A cysteine in a loop, wedged in sequence between a proline and an isoleucine, marks this site on an HMA domain-containing protein from Pseudomonadota. Other loops nearby contribute methionines and more prolines, and an aspartate sits at the end of a neighbouring helix. The binder is a helical miniprotein of 94 residues.

The target, which may be one domain of the full protein: MPTTTLVITGMQSDDCLRTVMNAIQDLPCIGYVDVSMTTGEATIEHTPMVSEGDIRAAIEGAGFPTK

The starting binder: SESLRKELAEKKKEYARLYKIVTEEIKKSGLSSEVKEKLEAVIDDLSNPTALQEALRAMEKEGRSERNKELKYNILELASIKYEIKQLEAAINQ

Predicted structure:
Amino acid sequence: MPTTTLVITGMQSDDCLRTVMNAIQDLPCIGYVDVSMTTGEATIEHTPMVSEGDIRAAIEGAGFPTK
Amino acid sequence: SESLRKELAEKKKEYARLYKIVTEEIKKSGLSSEVKEKLEAVIDDLSNPTALQEALRAMEKEGRSERNKELKYNILELASIKYEIKQLEAAINQ
Repeated sequence: MPTTTLVITGMQSDDCLRTVMNAIQDLPCIGYVDVSMTTGEATIEHTPMVSEGDIRAAIEGAGFPTK
Repeated sequence: SESLRKELAEKKKEYARLYKIVTEEIKKSGLSSEVKEKLEAVIDDLSNPTALQEALRAMEKEGRSERNKELKYNILELASIKYEIKQLEAAINQ
């Protein structure tokens, strides 16, 4: 299963993390998701039917820039 | 080309193996008959991401057991292999 890695910035609290997790998991066909509050590093397992661009758009749409 | 056809054959073999595992897991699961029917229908037509997501969410509403998490992963892997098979078939036919 494809894996996307990226860095999320601007997460300052557990509420931010929950918002980011909800935004990612609202996408179709998302499997495993791990997000570090400390580093902002995110690892997302998904199908090829979802792109890295789709994931970035969901996170950025929730208010958090990505790298 | 011969390389693409070999890769396609290997992916089809992988798909068939996992499809059998997934169908057995659905059959032996403790899920309701309604959810089992949704899952069985969706694994026979993995081209619709919305239908796949709806079936997986229905499954998760009945429990978040480790067995259900493994079943979700296997269904998503099956969908990924099916997508790869379609891409290989398109590449061979162009």

Every structure and every effect on binding described here is a computer prediction, not a measurement. Each design is made from the best design so far and compared with it. At first that is the starting binder, which has no reliable placement on the target.

Q: What does Q53Y/R57N/E77V do, with two mutations in the binder's third helix and one in its fourth?

A: It scores below the start. The mutations remove two charges and add an aromatic ring and a small hydrophobic side chain. Neither binder docks convincingly, so contacts cannot explain the difference.

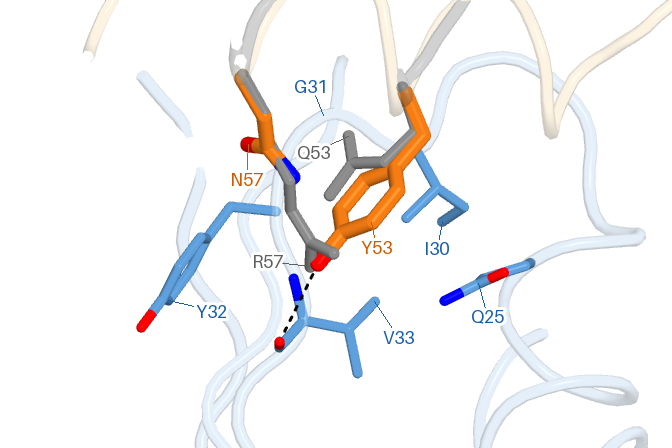
Q53Y and R57N near target Gln25, Ile30 and Tyr32, with the old binder overlaid on the new pose, old side chains in gray, new ones in orange and target residues in blue. Each close-up shows one of several predicted models, with close polar atoms joined by dashes; the description keeps to bonds found in a majority of the models.

Q: How does the fourth helix respond to the hydrophobic set E77V/S80F/Y83W?

A: This design also scores below the start. Large rings can bury a lot of surface if they find a matching hollow, but here the binder's position remains uncertain.

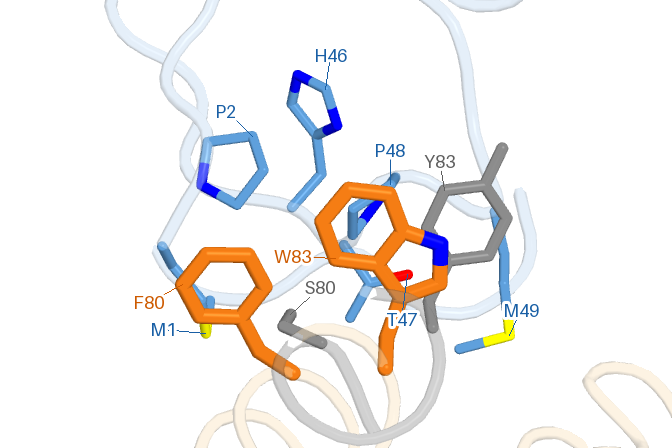
S80F and Y83W beside target Met1, Pro48 and Met49.

Q: What if Y73V/L76Y moves a tyrosine about one turn along that helix?

A: The result scores below the start. The ring leaves binder position 73 and displaces a leucine at 76, with no trustworthy pose to show what either meets.

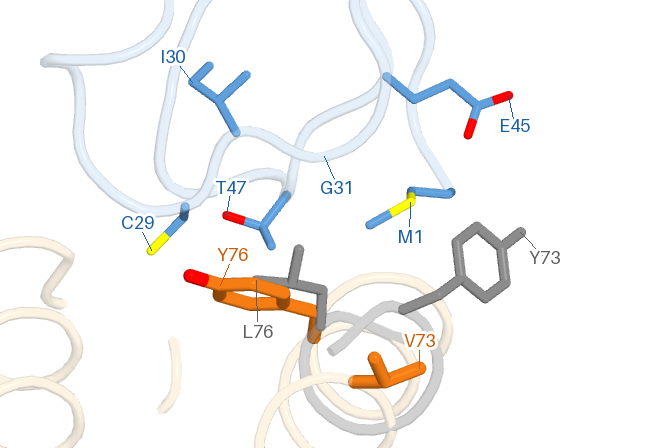
Y73V and L76Y with target Met1, Cys29 and Thr47.

Q: How does P49R/Y83M fare, with a mutation in each of the third and fourth helices?

A: It scores below the starting binder. A rigid proline and an aromatic tyrosine give way to long, flexible side chains, and the docking stays unresolved.

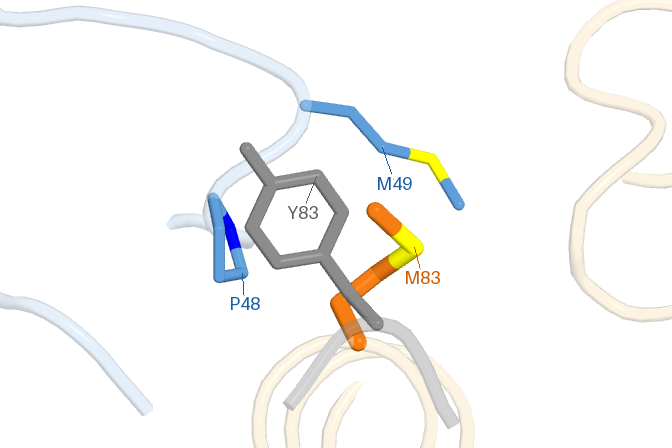
Y83M next to target Pro48 and Met49.

Q: What comes of R57S/L76M/Y83L, in the same two helices?

A: Again the design scores below the start, which remains the best design so far. It sheds a positive charge and reshapes two largely nonpolar side chains, but offers no dependable contacts to interpret.

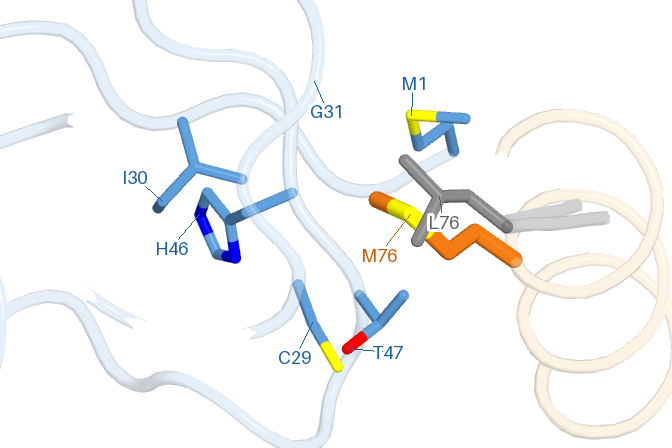
L76M near target Met1, Cys29 and Thr47.

Q: What happens with E37K/Y73H/S80T, a charge reversal in the second helix plus two modest mutations in the fourth?

A: This design scores above the start, and all three mutations carry forward. The binder now takes a defined position, with its His73 against target Met1 and its Thr80 against target Pro48. Threonine adds a methyl group to serine, which plausibly suits the nonpolar proline ring, and histidine may fit beside the methionine more easily than tyrosine. Binder Lys37 makes no lasting target contact, though the three effects cannot be separated.

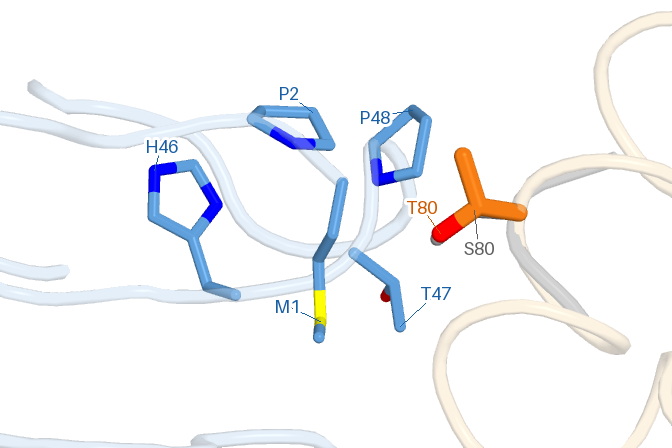
S80T beside target Met1, Pro2 and Pro48.

Q: How does E77L/A79K do, removing an acid from the fourth helix and adding a base?

A: It scores far below the best design so far. Binder Glu77 normally lies against target Met1 and hydrogen-bonds to its backbone, a bond that a leucine side chain cannot make. Binder Ala79 just grazes target Thr47 and Met49, where lysine may be too long. Either mutation could explain why the defined pose disappears.

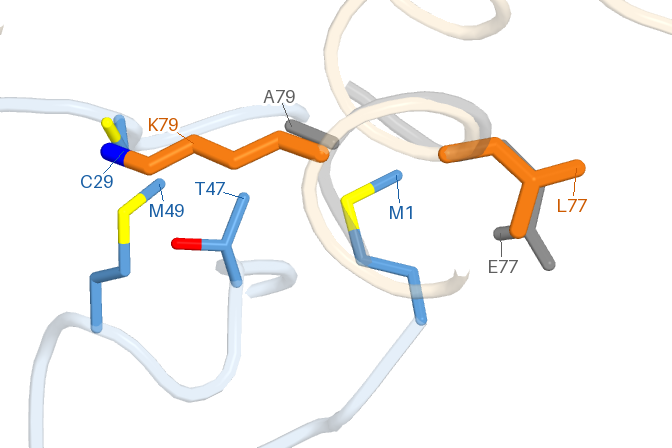
E77L and A79K, overlaid on the earlier pose, with target Met1, Thr47 and Met49.

Q: What about L52I/Q53H, at adjacent positions in the third helix?

A: The pair scores above the best design so far and is kept. Binder Ile52 rests on target Cys29, as the leucine does. Binder Gln53 hydrogen-bonds to the backbone of target Asp26 and Leu27 and touches Pro28, whereas His53 lies against Asp26 and Pro28 without those bonds. Binder Arg57 also loses its bond to the backbone of target Gln25. A closer fit of the ring or the isoleucine may outweigh the lost hydrogen bonds.

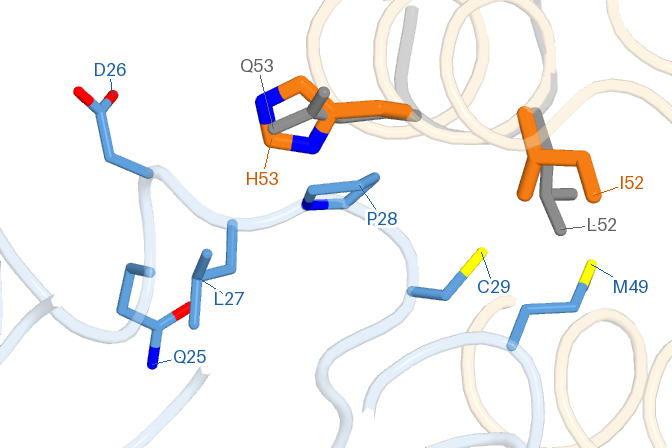
L52I and Q53H with target Asp26, Pro28 and Cys29.

Q: What if H53Q/E77R restores the glutamine and reverses a charge in the fourth helix?

A: That scores below the best design so far. Binder Gln53 and Arg57 regain their hydrogen bonds to the target backbone. However, binder Arg77 touches target Met1 without the glutamate's backbone bond, binder His73 loses contact with that methionine, and binder Tyr83 leaves target Met49. The gains on the third helix seem not to cover the losses on the fourth.

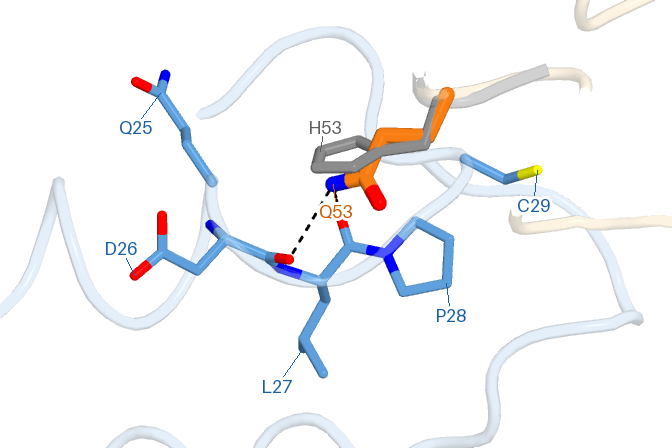
H53Q near target Asp26, Leu27 and Pro28.

Q: How does L76H/Y83F fare, making one fourth-helix position more polar and another less so?

A: It scores far below the best design so far and no longer docks reliably. Binder Leu76 nestles among target Met1, Cys29 and Thr47, a largely nonpolar setting that probably suits histidine poorly. Binder Tyr83 covers target Pro48 and Met49; phenylalanine keeps the ring, but the missing hydroxyl could also matter.

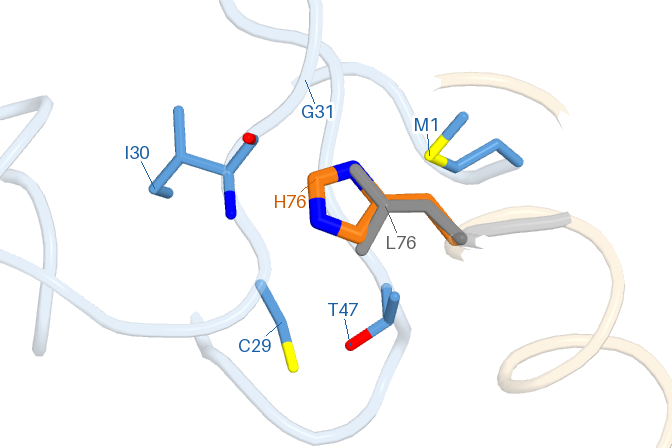
L76H, overlaid on the earlier pose, among target Met1, Cys29 and Thr47.

Q: What is the effect of T23I/A55G/R57K, spread over the first and third helices?

A: The design scores about level with the best design so far and is not kept. Binder positions 23 and 55 have no regular target contact before or after. Binder Arg57 forms a salt bridge with target Asp26 that Lys57 does not maintain, which suggests the bridge is dispensable. Exposed charge pairs often add little because water already stabilizes both partners.

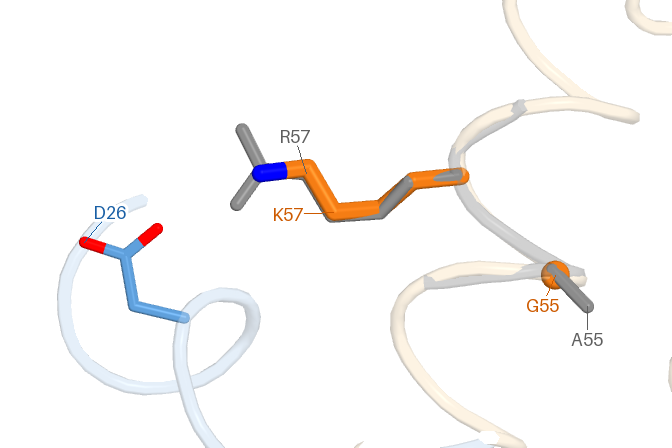
A55G and R57K with target Asp26.

Q: Where does L46V/E77F/Y83E land, with mutations in a binder loop and the fourth helix?

A: It scores far below the best design so far, and its placement becomes uncertain. Binder Leu46 only brushes target Met49, so the other mutations are likelier causes. Binder Phe77 cannot reproduce the glutamate's bond to target Met1, and binder Glu83 puts a charge where a ring lies on the target's nonpolar Pro48 and Met49.

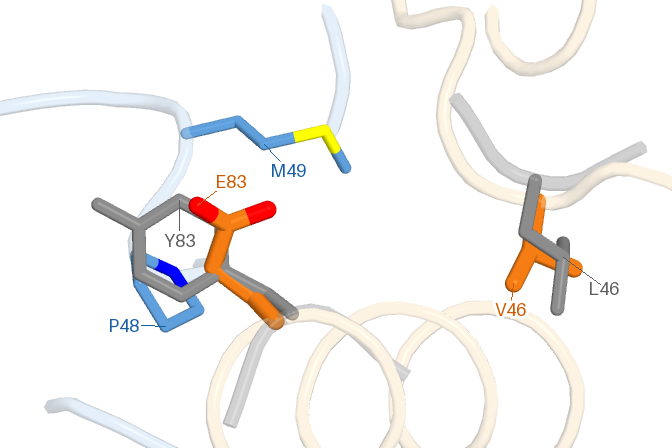
L46V and Y83E beside target Pro48 and Met49.

Q: What does Y19E/R67A do, replacing large side chains in the first and fourth helices?

A: It scores much the same as the best design so far, which stays in place. Neither binder position engages the target consistently in either form, which fits the lack of change.

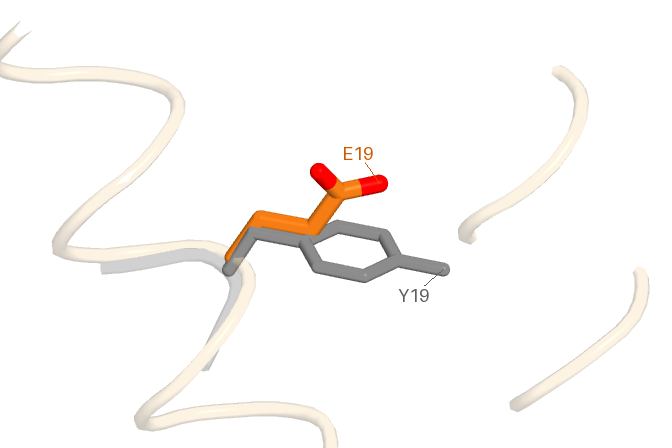
Y19E, with no target residue near enough to draw.

Q: What if H73Y/T80Y/Y83V redistributes the rings along the fourth helix?

A: The design scores far below the best design so far, with no dependable pose. It replaces binder His73 at target Met1, binder Thr80 at target Pro48, and binder Tyr83 at target Pro48 and Met49. The new tyrosines may crowd the target, while valine may be too short to reach it.

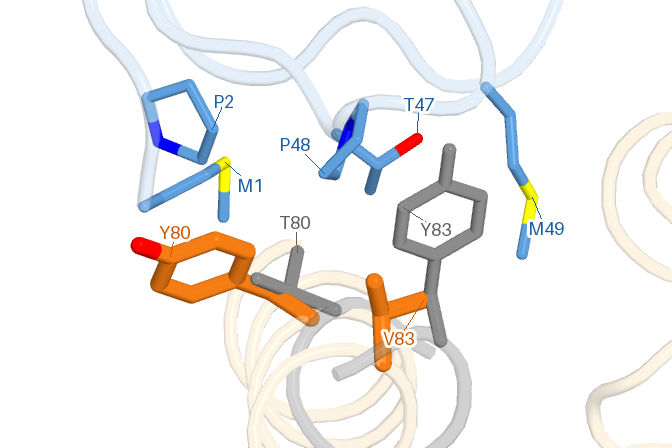
T80Y and Y83V with target Met1, Pro48 and Met49.

Q: How does T50Q/A55G/R57K fare, entirely within the third helix?

A: It scores above the best design so far and takes its place. Binder Gln50 lightly touches target Pro28, whereas Thr50 has no persistent contact. Binder Gly55 stays out of the interface, and Lys57 again gives up the salt bridge to target Asp26. Since A55G/R57K is neutral alongside T23I, T50Q is the likeliest source of the gain, although so faint a contact hardly explains it.

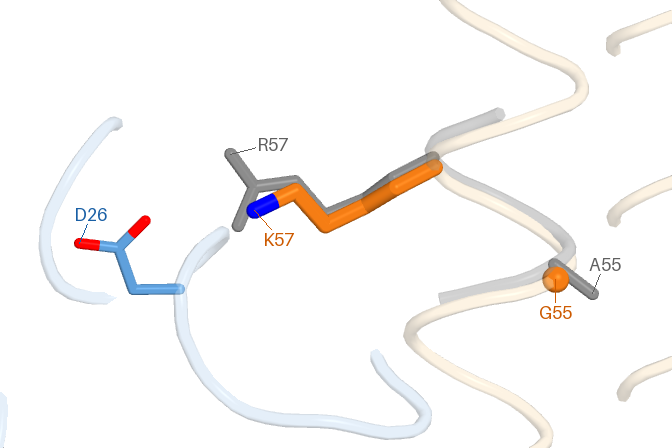
A55G and R57K near target Asp26.

Q: What comes of P49D/L76K/E77F, across the third and fourth helices?

A: This one scores far below the best design so far and loses its clear placement. Binder Pro49 sits against target Pro28 and Met49, and binder Leu76 against target Met1, Cys29 and Thr47. Charges in these spots would probably shed water without finding a partner. Binder Phe77 also forfeits the hydrogen bond to the target's Met1 backbone.

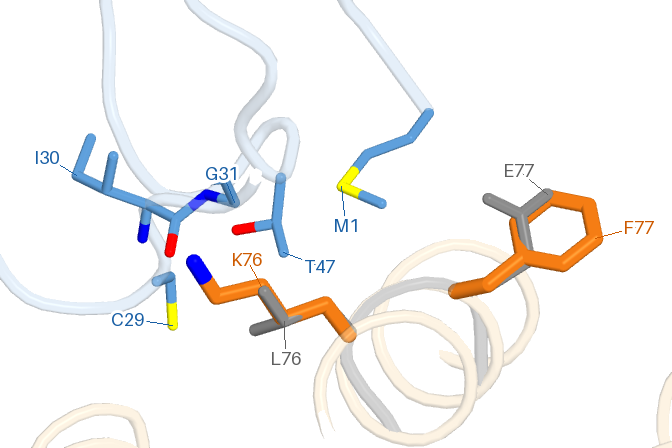
L76K and E77F, overlaid on the earlier pose, with target Met1, Cys29 and Thr47.

Q: And P49G/L76F/T80G, which changes side-chain sizes in those helices without adding charge?

A: It too scores far below the best design so far, with the docking unresolved. Glycine removes the carbon atoms that binder Pro49 offers to target Pro28 and Met49, and that binder Thr80 offers to target Pro48; it can also loosen a helix. Binder Phe76 stays hydrophobic but may not fit the leucine's space.

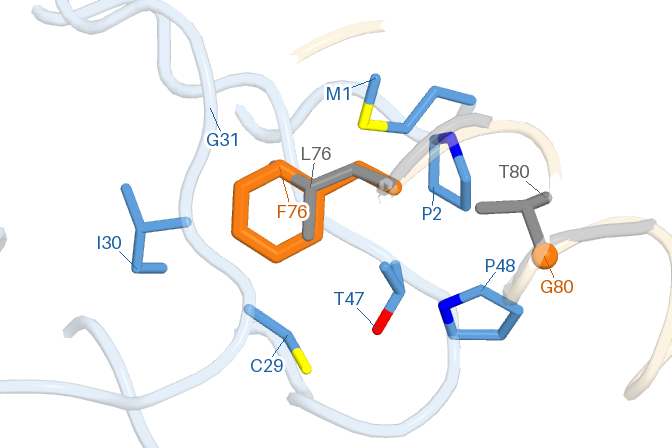
L76F and T80G, overlaid on the earlier pose, near target Met1, Cys29 and Pro48.

Q: What happens with Y15F/A41K, in the first and second helices?

A: The design scores on a par with the best design so far and is set aside. It loses a hydroxyl and gains a charge at binder positions that hold no stable target contact before or after.

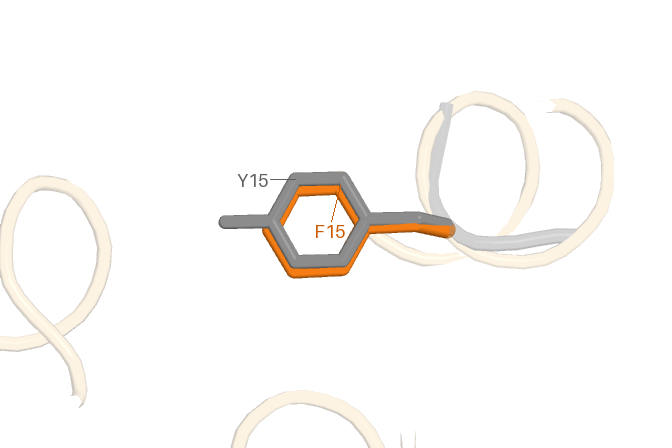
Y15F, with no target residue within drawing range.

Q: How does K72F/A79F/Y83F do, lining the fourth helix with phenylalanines?

A: It scores far below the best design so far and cannot be placed with confidence. Binder Lys72 hydrogen-bonds to the backbone of target Ile30, which a phenyl ring cannot do. A ring replacing binder Ala79 may crowd target Thr47 and Met49, and binder Tyr83 loses its hydroxyl beside target Pro48 and Met49. Any of these could contribute.

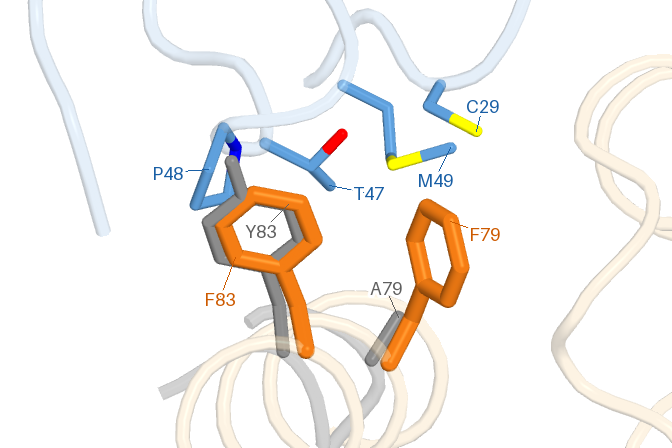
A79F and Y83F with target Thr47, Pro48 and Met49.

The best design overall is E37K/T50Q/L52I/Q53H/A55G/R57K/Y73H/S80T, which scores far above the start and has a confidently predicted interface.

Its sequence: SESLRKELAEKKKEYARLYKIVTEEIKKSGLSSEVKKKLEAVIDDLSNPQAIHEGLKAMEKEGRSERNKELKHNILELATIKYEIKQLEAAINQ

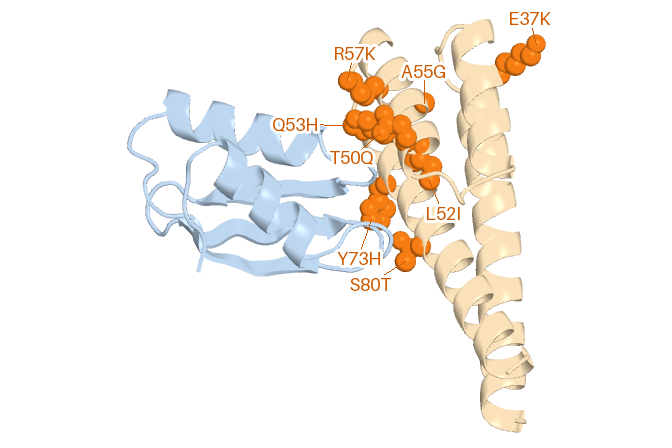
The whole final complex, with the target in pale blue, the binder in pale orange and side chains that differ from the start as orange spheres.

For this target, the predictions favor two helices that lay well-fitted, mostly uncharged side chains across the loops. On the binder's third helix, that means a compact Pro49 against target Pro28 and Met49, and an aliphatic Ile52 on target Cys29. Binder His53 rests on target Asp26 and Pro28, and in the final model also hydrogen-bonds to the Asp26 backbone.

On the fourth helix, they favor a medium-sized aliphatic residue, binder Leu76, among target Met1, Cys29 and Thr47. Around it, the binder supplies the modest ring of His73 for target Met1, the small Thr80 for target Pro48, and the aromatic Tyr83 for target Pro48 and Met49. Loops also leave backbone groups available, and the favored design meets them with long polar side chains: binder Lys72 bonds to target Ile30, and binder Glu77 to target Met1.

The predictions disfavor designs that put charges on the nonpolar contacts, bulky side chains at binder positions 79 or 80, or hydrophobic residues in place of those backbone partners. Every design that replaces binder Pro49, Leu76, Glu77 or Tyr83 scores below its parent, though always alongside other mutations, so their individual importance is inferred. The salt bridge to target Asp26 appears optional, and the positions tried in the binder's first two helices seem tolerant. What the predictions favor preserving is the close nonpolar fit and the hydrogen bonds to the target's loop backbone.